The target is RelE, an addiction module toxin from the Patescibacteria group, and the binder is an antibody Fv.

Target sequence: MKVILTKHAEEKLKRKDIKKFKITKRKLRKFLENPRSRSKTKYGNFAVVDQIDQEHDVRIIYDIIEVGIKVITFHIARKQRYK

Starting Fv: VH: QVQLQQSGADLVRPGASVKLSCTASGFTFRLSAMHWVKQRPEQGLEWIGRIIPVFGDTKYAPKFQDKATLTADTSSNTAYLQLSSLTSEDTAVYYCGRIGYDVSWGQGTTLTVSS VL: DIVMTQSQKLMSTSVGDRVSITCKASQIVNTDLAWYQQKPGQSPKPLIYLASKRHTGVPDRFTGSGSGTDFTLTINNVQSDDLADYFCLQYKSYPYTFGAGTKLELK

The two are predicted to dock like this:
Amino acid sequence: MKVILTKHAEEKLKRKDIKKFKITKRKLRKFLENPRSRSKTKYGNFAVVDQIDQEHDVRIIYDIIEVGIKVITFHIARKQRYK
Amino acid sequence: QVQLQQSGADLVRPGASVKLSCTASGFTFRLSAMHWVKQRPEQGLEWIGRIIPVFGDTKYAPKFQDKATLTADTSSNTAYLQLSSLTSEDTAVYYCGRIGYDVSWGQGTTLTVSS
Amino acid sequence: DIVMTQSQKLMSTSVGDRVSITCKASQIVNTDLAWYQQKPGQSPKPLIYLASKRHTGVPDRFTGSGSGTDFTLTINNVQSDDLADYFCLQYKSYPYTFGAGTKLELK
């Protein structure tokens, strides 16, 4: 499975507040293949959610394109206690 | 090795329905766009639609919207094309596959609709 | 719908020649363009994807070029094994659409 990032997603990986999570293409591929949850968004693309460390979840927004999976963006948030 | 094995040739009567199958191996089927294409000898190639198996998410060409139904079974890595209310215009070879950077078209299924 | 026009339906050539098969899109498709080869009684064989990238096992005498609306498949040093129908496909926008094909035959 080929994973391609948008320029926006690549630049987001370089942010100081994001670099500490050490997100690699291999890690993104694992999240995309076998996430905790998977859904469609109201904008017609797709999302996965998984735990990225003990205190945080990641939500990855992506499209399925003919040359692979295109990661559009992602968000990191604290885990919700009740989920 | 990527492989797509399609169901065998079929002969059916007008008005009936048929369900064609396409079994995949060698790639991540559940996350791949799986396409179906119709070919008639003198009318060339027509894109029917595609499915994303993990969601059952479909897109259809407008002329096939009321003719074709795409489904997928991720446990068997099999995509299905169901054709309804068959007429002689549905006599064709049908291909399944992926479009883009990998070679992944099946061998084709010949459907003949005849009285 | 995006109409894909292959203006030549039939091209006659000789072994060793260079031929160019054209495909024009009615709207911009960037580089989301593929080329297929089909011989009688066989499935279409993918040749080119992303307008210019050869599929695995495709000889380098096949080259794809173009972007936007105007695309060319060039076959250098034509072999008898290259006698076939050639189709372009745009996969930029739904519904995906094929050209009507260009048949390559020997003189």

The site spans strand residues R38, S39, K40, F46, Y62, I64, I65 and I69, helix residues L32 and E33, and loop residues M1, K2, E66 and V67. Antibody residues carry HC (heavy chain) or LC (light chain) and are numbered sequentially along each chain; unprefixed residues belong to the target.

All structures and binding effects here are computed rather than measured. Each step makes one change to the template, the best design so far.

## Step 1: HC I52W

Problem: Evaluate the effect of HC I52W on affinity for the target.

Solution: Predicted affinity drops sharply. In CDR-H2, HC I52 rests against the hydrophobic F46 and I64. With tryptophan there, the antibody cannot be placed reliably, perhaps because the double ring needs more room than this patch offers.

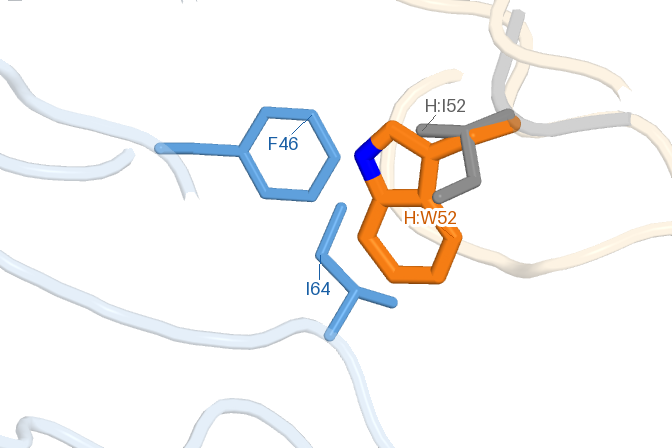
HC I52W, laid onto the earlier design's pose, beside F46 and I64, with the old side chain gray, the new one orange and target residues blue. Throughout, dashed lines are the polar contacts of just the one model drawn; the text follows the consensus of the predictions, so the two can differ.

## Step 2: LC D32V

Problem: Does LC D32V leave the target bound more firmly than the template does?

Solution: No, it is predicted to bind far less firmly. LC D32, in CDR-L1, has no consistent contact with the target, yet exchanging its charge for a hydrophobic valine leaves the binding position uncertain. The contacts do not explain why.

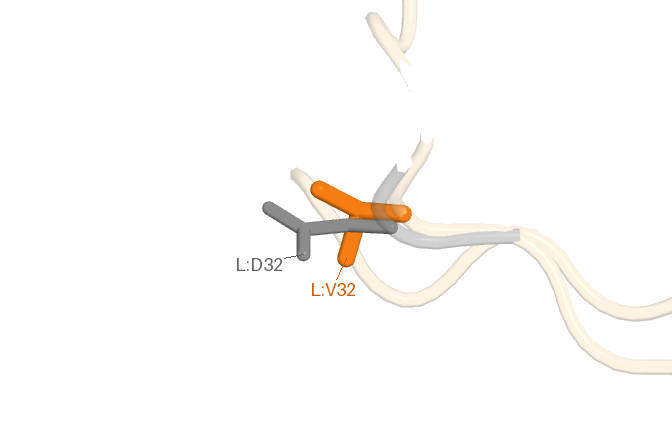
LC D32V, with no target residue near enough to draw.

## Step 3: HC I52F

Problem: What does HC I52F do to binding?

Solution: It greatly weakens predicted binding. Phenylalanine is smaller than tryptophan, but it too yields no dependable arrangement. Together, the two results suggest that the space beside F46 and I64 suits a compact, branched side chain better than a rigid ring.

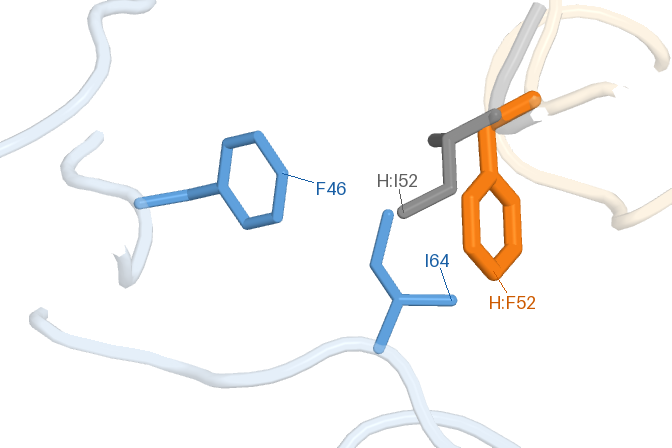
HC I52F next to F46 and I64.

## Step 4: LC L50W

Problem: Does LC L50W weaken or strengthen the antibody's grip?

Solution: It weakens the modelled grip considerably. LC L50, in CDR-L2, makes a hydrophobic contact with V67, while the tryptophan variant has no clear docking position. A small valine on a loop may offer too little surface to accommodate so large a partner.

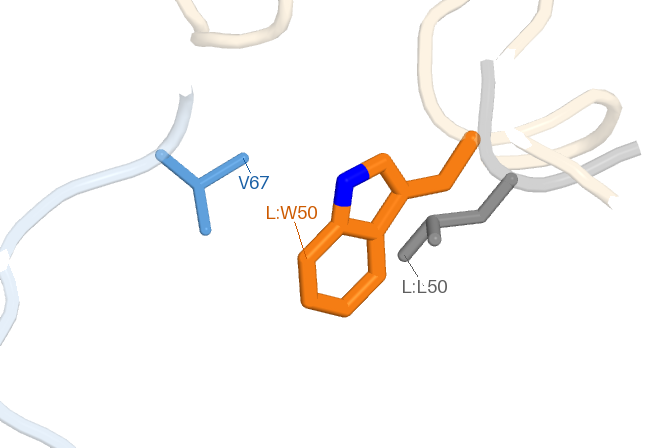
LC L50W beside V67.

## Step 5: LC Y96W

Problem: Suppose someone swaps in LC Y96W. Is that an upgrade for binding?

Solution: No, it is a predicted downgrade. LC Y96, in CDR-L3, both leans on E66 and hydrogen bonds to it. With tryptophan, the placement becomes doubtful; it stays aromatic but lacks the hydroxyl that probably helps hold this glutamate.

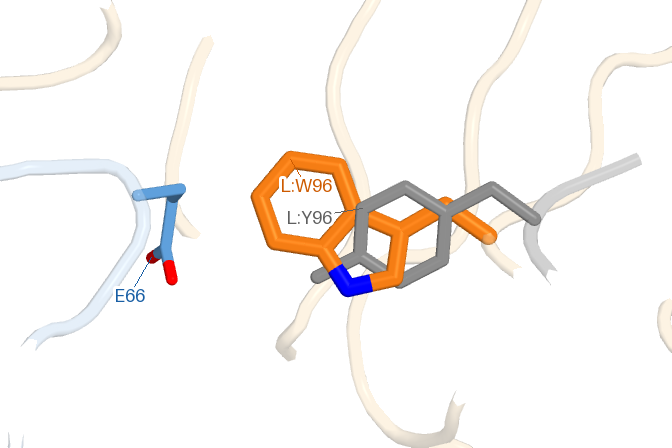
LC Y96W next to E66.

## Step 6: HC R30T

Problem: Evaluate how HC R30T affects affinity.

Solution: Predicted affinity increases. HC R30, in CDR-H1, hydrogen bonds to the backbone of E33, but also brings its positive charge close to R38. Threonine makes no lasting target contact, while neighboring HC L31 picks up M1. Relief from charge repulsion plausibly outweighs the lost hydrogen bond. HC R30T joins the template.

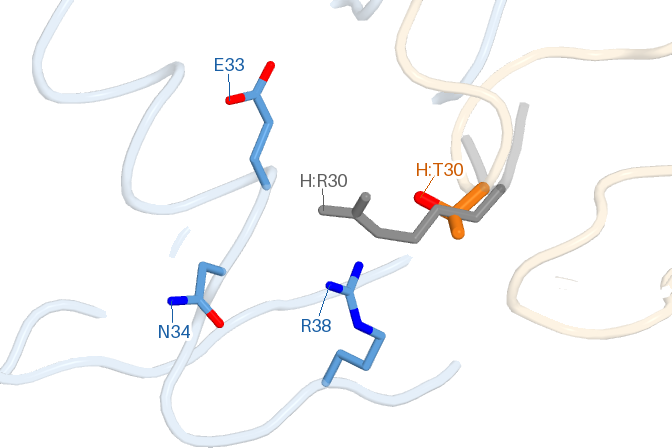
HC R30T with E33, N34 and R38.

## Step 7: HC L31Y

Problem: Is the target held more firmly with HC L31Y?

Solution: No, far less firmly, by prediction. HC L31, in CDR-H1, nestles against M1, E33 and I69, whereas the tyrosine variant finds no convincing fit. A long ring with a polar tip may be awkward on this largely hydrophobic surface.

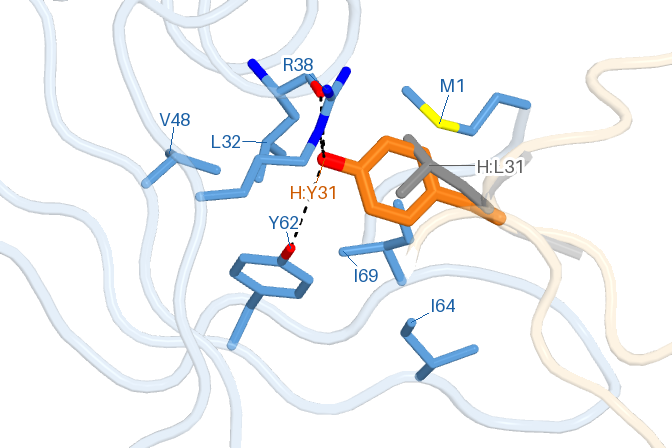
HC L31Y among M1, L32, R38, V48, Y62, I64 and I69.

## Step 8: HC A33H

Problem: What happens to binding with HC A33H?

Solution: Predicted binding strengthens. HC A33, in CDR-H1, only grazes I64 and E66. Histidine lies against both, and hydrogen bonds to E66 and to the backbone of I64. Its polar ring appears to fill unused space while supplying the partners these groups need. HC A33H is carried forward alongside HC R30T.

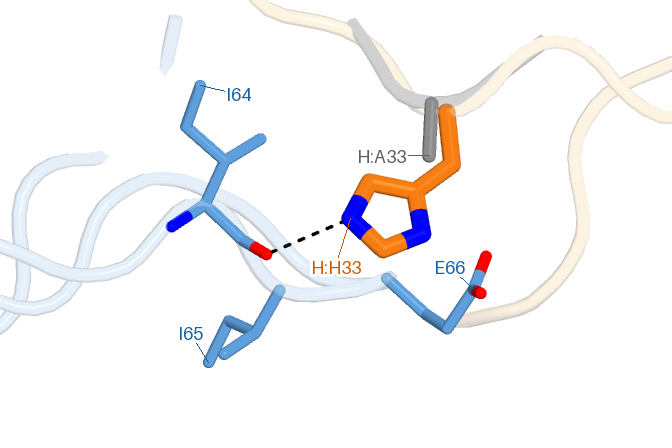
HC A33H beside I64, I65 and E66.

## Step 9: HC L31M

Problem: Does HC L31M loosen or tighten the grip on the target?

Solution: It loosens the predicted grip a great deal. In the current template, leucine touches M1 and E33; methionine keeps M1, leaves E33 and reaches Y62, I64 and I69. Those contacts look reasonable and do not account for the loss, though leucine's branched shape may fit better than a flexible chain.

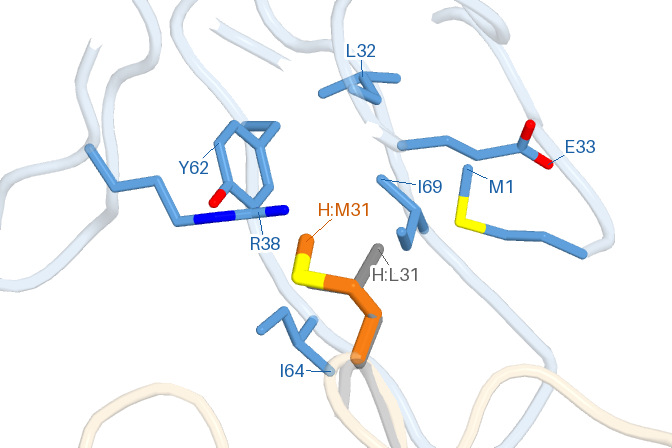
HC L31M among M1, L32, E33, R38, Y62, I64 and I69.

## Step 10: HC V54Q

Problem: Suppose HC V54Q goes in. Would that be an upgrade?

Solution: Yes, a predicted upgrade. HC V54, in CDR-H2, contacts only R38. Glutamine keeps that contact, extends to F46 and I64, and hydrogen bonds to Y62. Elsewhere, HC L31 gains I64 and HC Y101 loses V67.

Glutamine probably suits this mixed surface because its carbon chain can lie along hydrophobic neighbors while its amide meets the tyrosine. The template now holds HC R30T/A33H/V54Q.

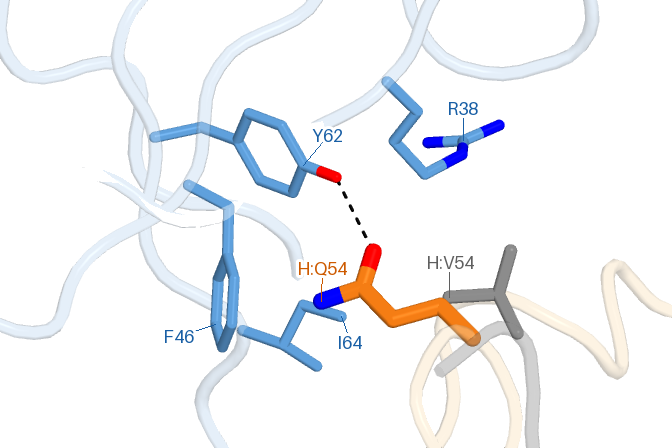
HC V54Q with R38, F46, Y62 and I64.

## Step 11: HC Y101W

Problem: Evaluate the effect of HC Y101W on affinity.

Solution: There is no discernible effect on predicted affinity. HC Y101, in CDR-H3, now rests on K2, and tryptophan does the same. The larger ring finds no new partner, and the template keeps tyrosine.

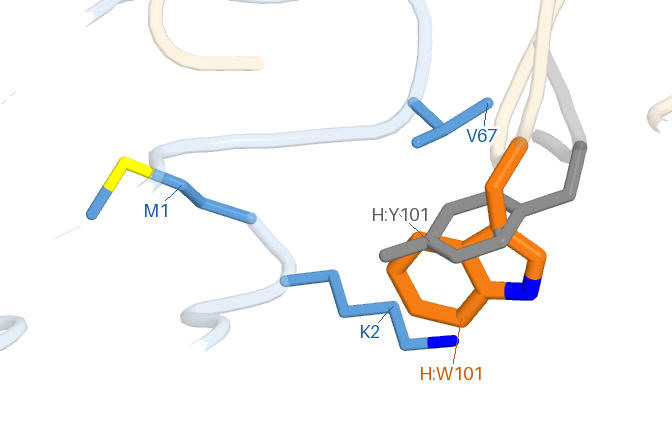
HC Y101W near M1, K2 and V67.

## Step 12: HC H35R

Problem: Does HC H35R hold the target more firmly than the template does?

Solution: No, less firmly in the prediction. HC H35, in CDR-H1, hydrogen bonds to E66. Arginine lies against that glutamate and forms a salt bridge, but the antibody shifts. HC I52 gains F46 and I64, and HC I99 gains I64; meanwhile HC L31 loses M1 and I64, and HC H33 loses its hydrogen bond to the I64 backbone. Making room for the long arginine seems to cost more than the charge pairing returns.

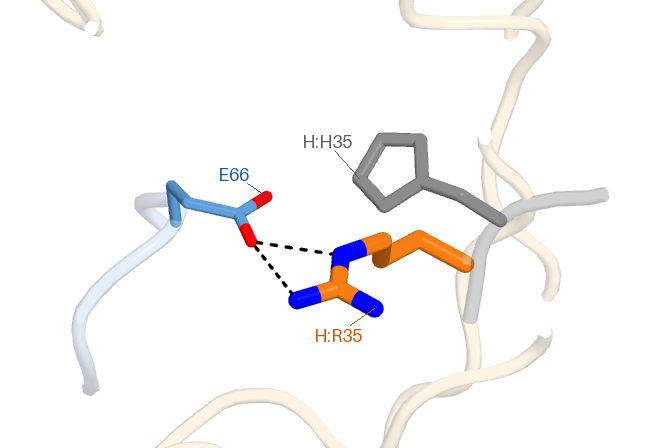
HC H35R beside E66.

## Step 13: HC I99T

Problem: What does HC I99T do to binding?

Solution: It severely weakens predicted binding. HC I99, in CDR-H3, only brushes E66 in this template, yet with the smaller, polar threonine no trustworthy complex emerges. So light a contact hardly explains this; isoleucine may instead support the surrounding antibody loops.

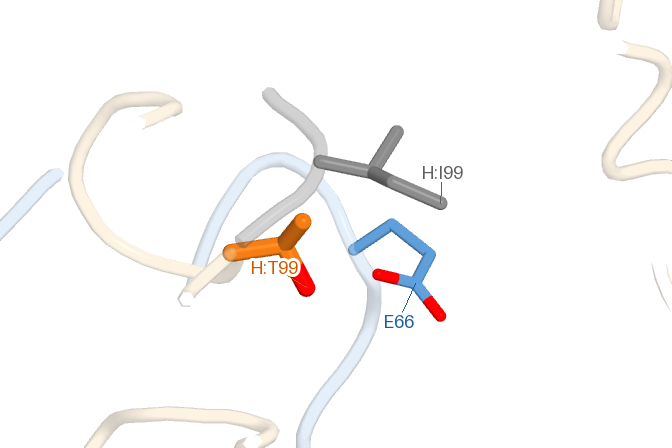
HC I99T, laid onto the earlier design's pose, next to E66.

## Step 14: HC Y101L

Problem: Does HC Y101L weaken or strengthen the grip?

Solution: Neither; the modelled grip is essentially unchanged. Leucine takes over tyrosine's contact with K2, and HC H35 settles against E66. With tryptophan also neutral, this position seems to accept various sizable side chains, aromatic or not. Tyrosine stays.

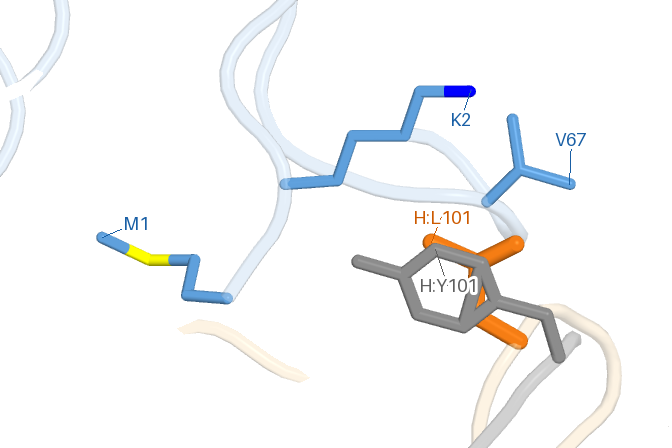
HC Y101L near M1, K2 and V67.

## Step 15: HC S32L

Problem: Suppose HC S32L is swapped in. Is that an upgrade for binding?

Solution: No, the prediction is a downgrade. HC S32, in CDR-H1, just skims I64. Leucine reaches M1 and I69, and HC I52 gains F46 and I64. However, HC L31 loses I64, and the hydrogen bonds from HC H33 to the I64 backbone and from HC Q54 to Y62 disappear. The added bulk likely unseats better-placed neighbors.

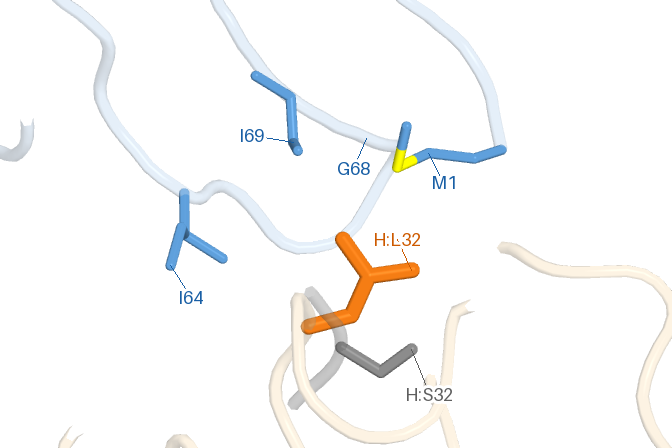
HC S32L with M1, I64, G68 and I69.

## Step 16: HC L31F

Problem: Evaluate the effect of HC L31F on affinity.

Solution: Predicted affinity decreases. Leucine now sits among M1, L32, I64 and I69. Phenylalanine keeps all but L32 and also meets the charged E33 and R38. HC H33 gains I65 and HC I52 gains I64, while LC Y96 stops leaning on E66. Since tyrosine and methionine also lose ground, this patch appears to select for leucine's shape as well as its hydrophobicity.

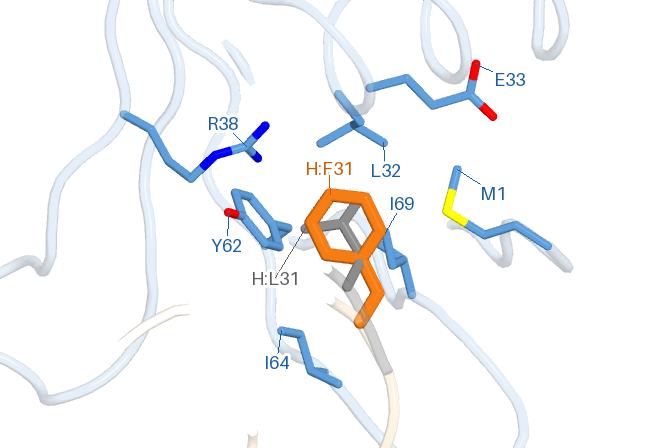
HC L31F among M1, L32, E33, R38, Y62, I64 and I69.

## The resulting design

The best design is HC R30T/A33H/V54Q, with the light chain unchanged. It is predicted to bind far better than the starting Fv, with moderate confidence in the modelled interface.

Final Fv: VH: QVQLQQSGADLVRPGASVKLSCTASGFTFTLSHMHWVKQRPEQGLEWIGRIIPQFGDTKYAPKFQDKATLTADTSSNTAYLQLSSLTSEDTAVYYCGRIGYDVSWGQGTTLTVSS VL: DIVMTQSQKLMSTSVGDRVSITCKASQIVNTDLAWYQQKPGQSPKPLIYLASKRHTGVPDRFTGSGSGTDFTLTINNVQSDDLADYFCLQYKSYPYTFGAGTKLELK

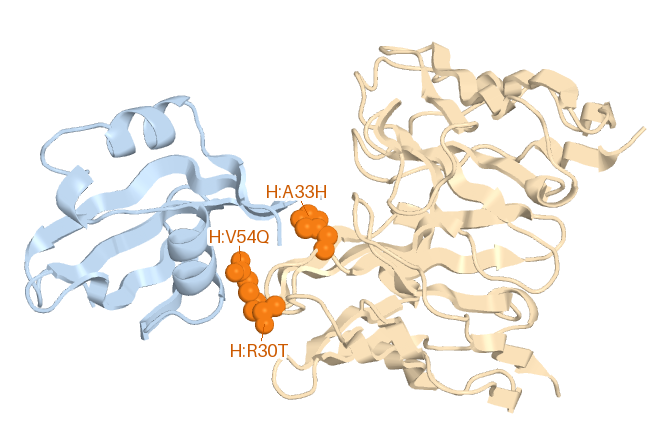
The whole final complex, with the target pale blue, the antibody pale orange and the changed side chains as orange spheres.

## What this target wants

The predictions favor surrounding E66 with polar rings: HC H33, HC H35 and LC Y96 hydrogen bond to it, and LC Y91 rests alongside. HC H33 also secures the I64 backbone. On the hydrophobic patch of M1, L32, I64 and I69, they favor leucine at HC 31. At HC 54, they favor a side chain with reach and a neutral polar tip, such as glutamine, to cover F46 and I64 and meet Y62.

Other contacts are present but untested by any change: HC F55 covers R38, S39, K40 and F46, HC D57 forms a salt bridge with K40, HC T28 hydrogen bonds to E33, and LC Y49 touches V67. HC 101, beside K2, tolerates tyrosine, tryptophan or leucine.

The predictions argue against positive charge at HC 30 near R38, aromatic rings at HC 31 and HC 52, methionine at HC 31, and tryptophan at LC 50 or LC 96. They also disfavor extra bulk at HC 32 and HC 35, where new contacts come at the expense of existing hydrogen bonds. Finally, they favor keeping LC D32 and HC I99, despite how little either touches the target.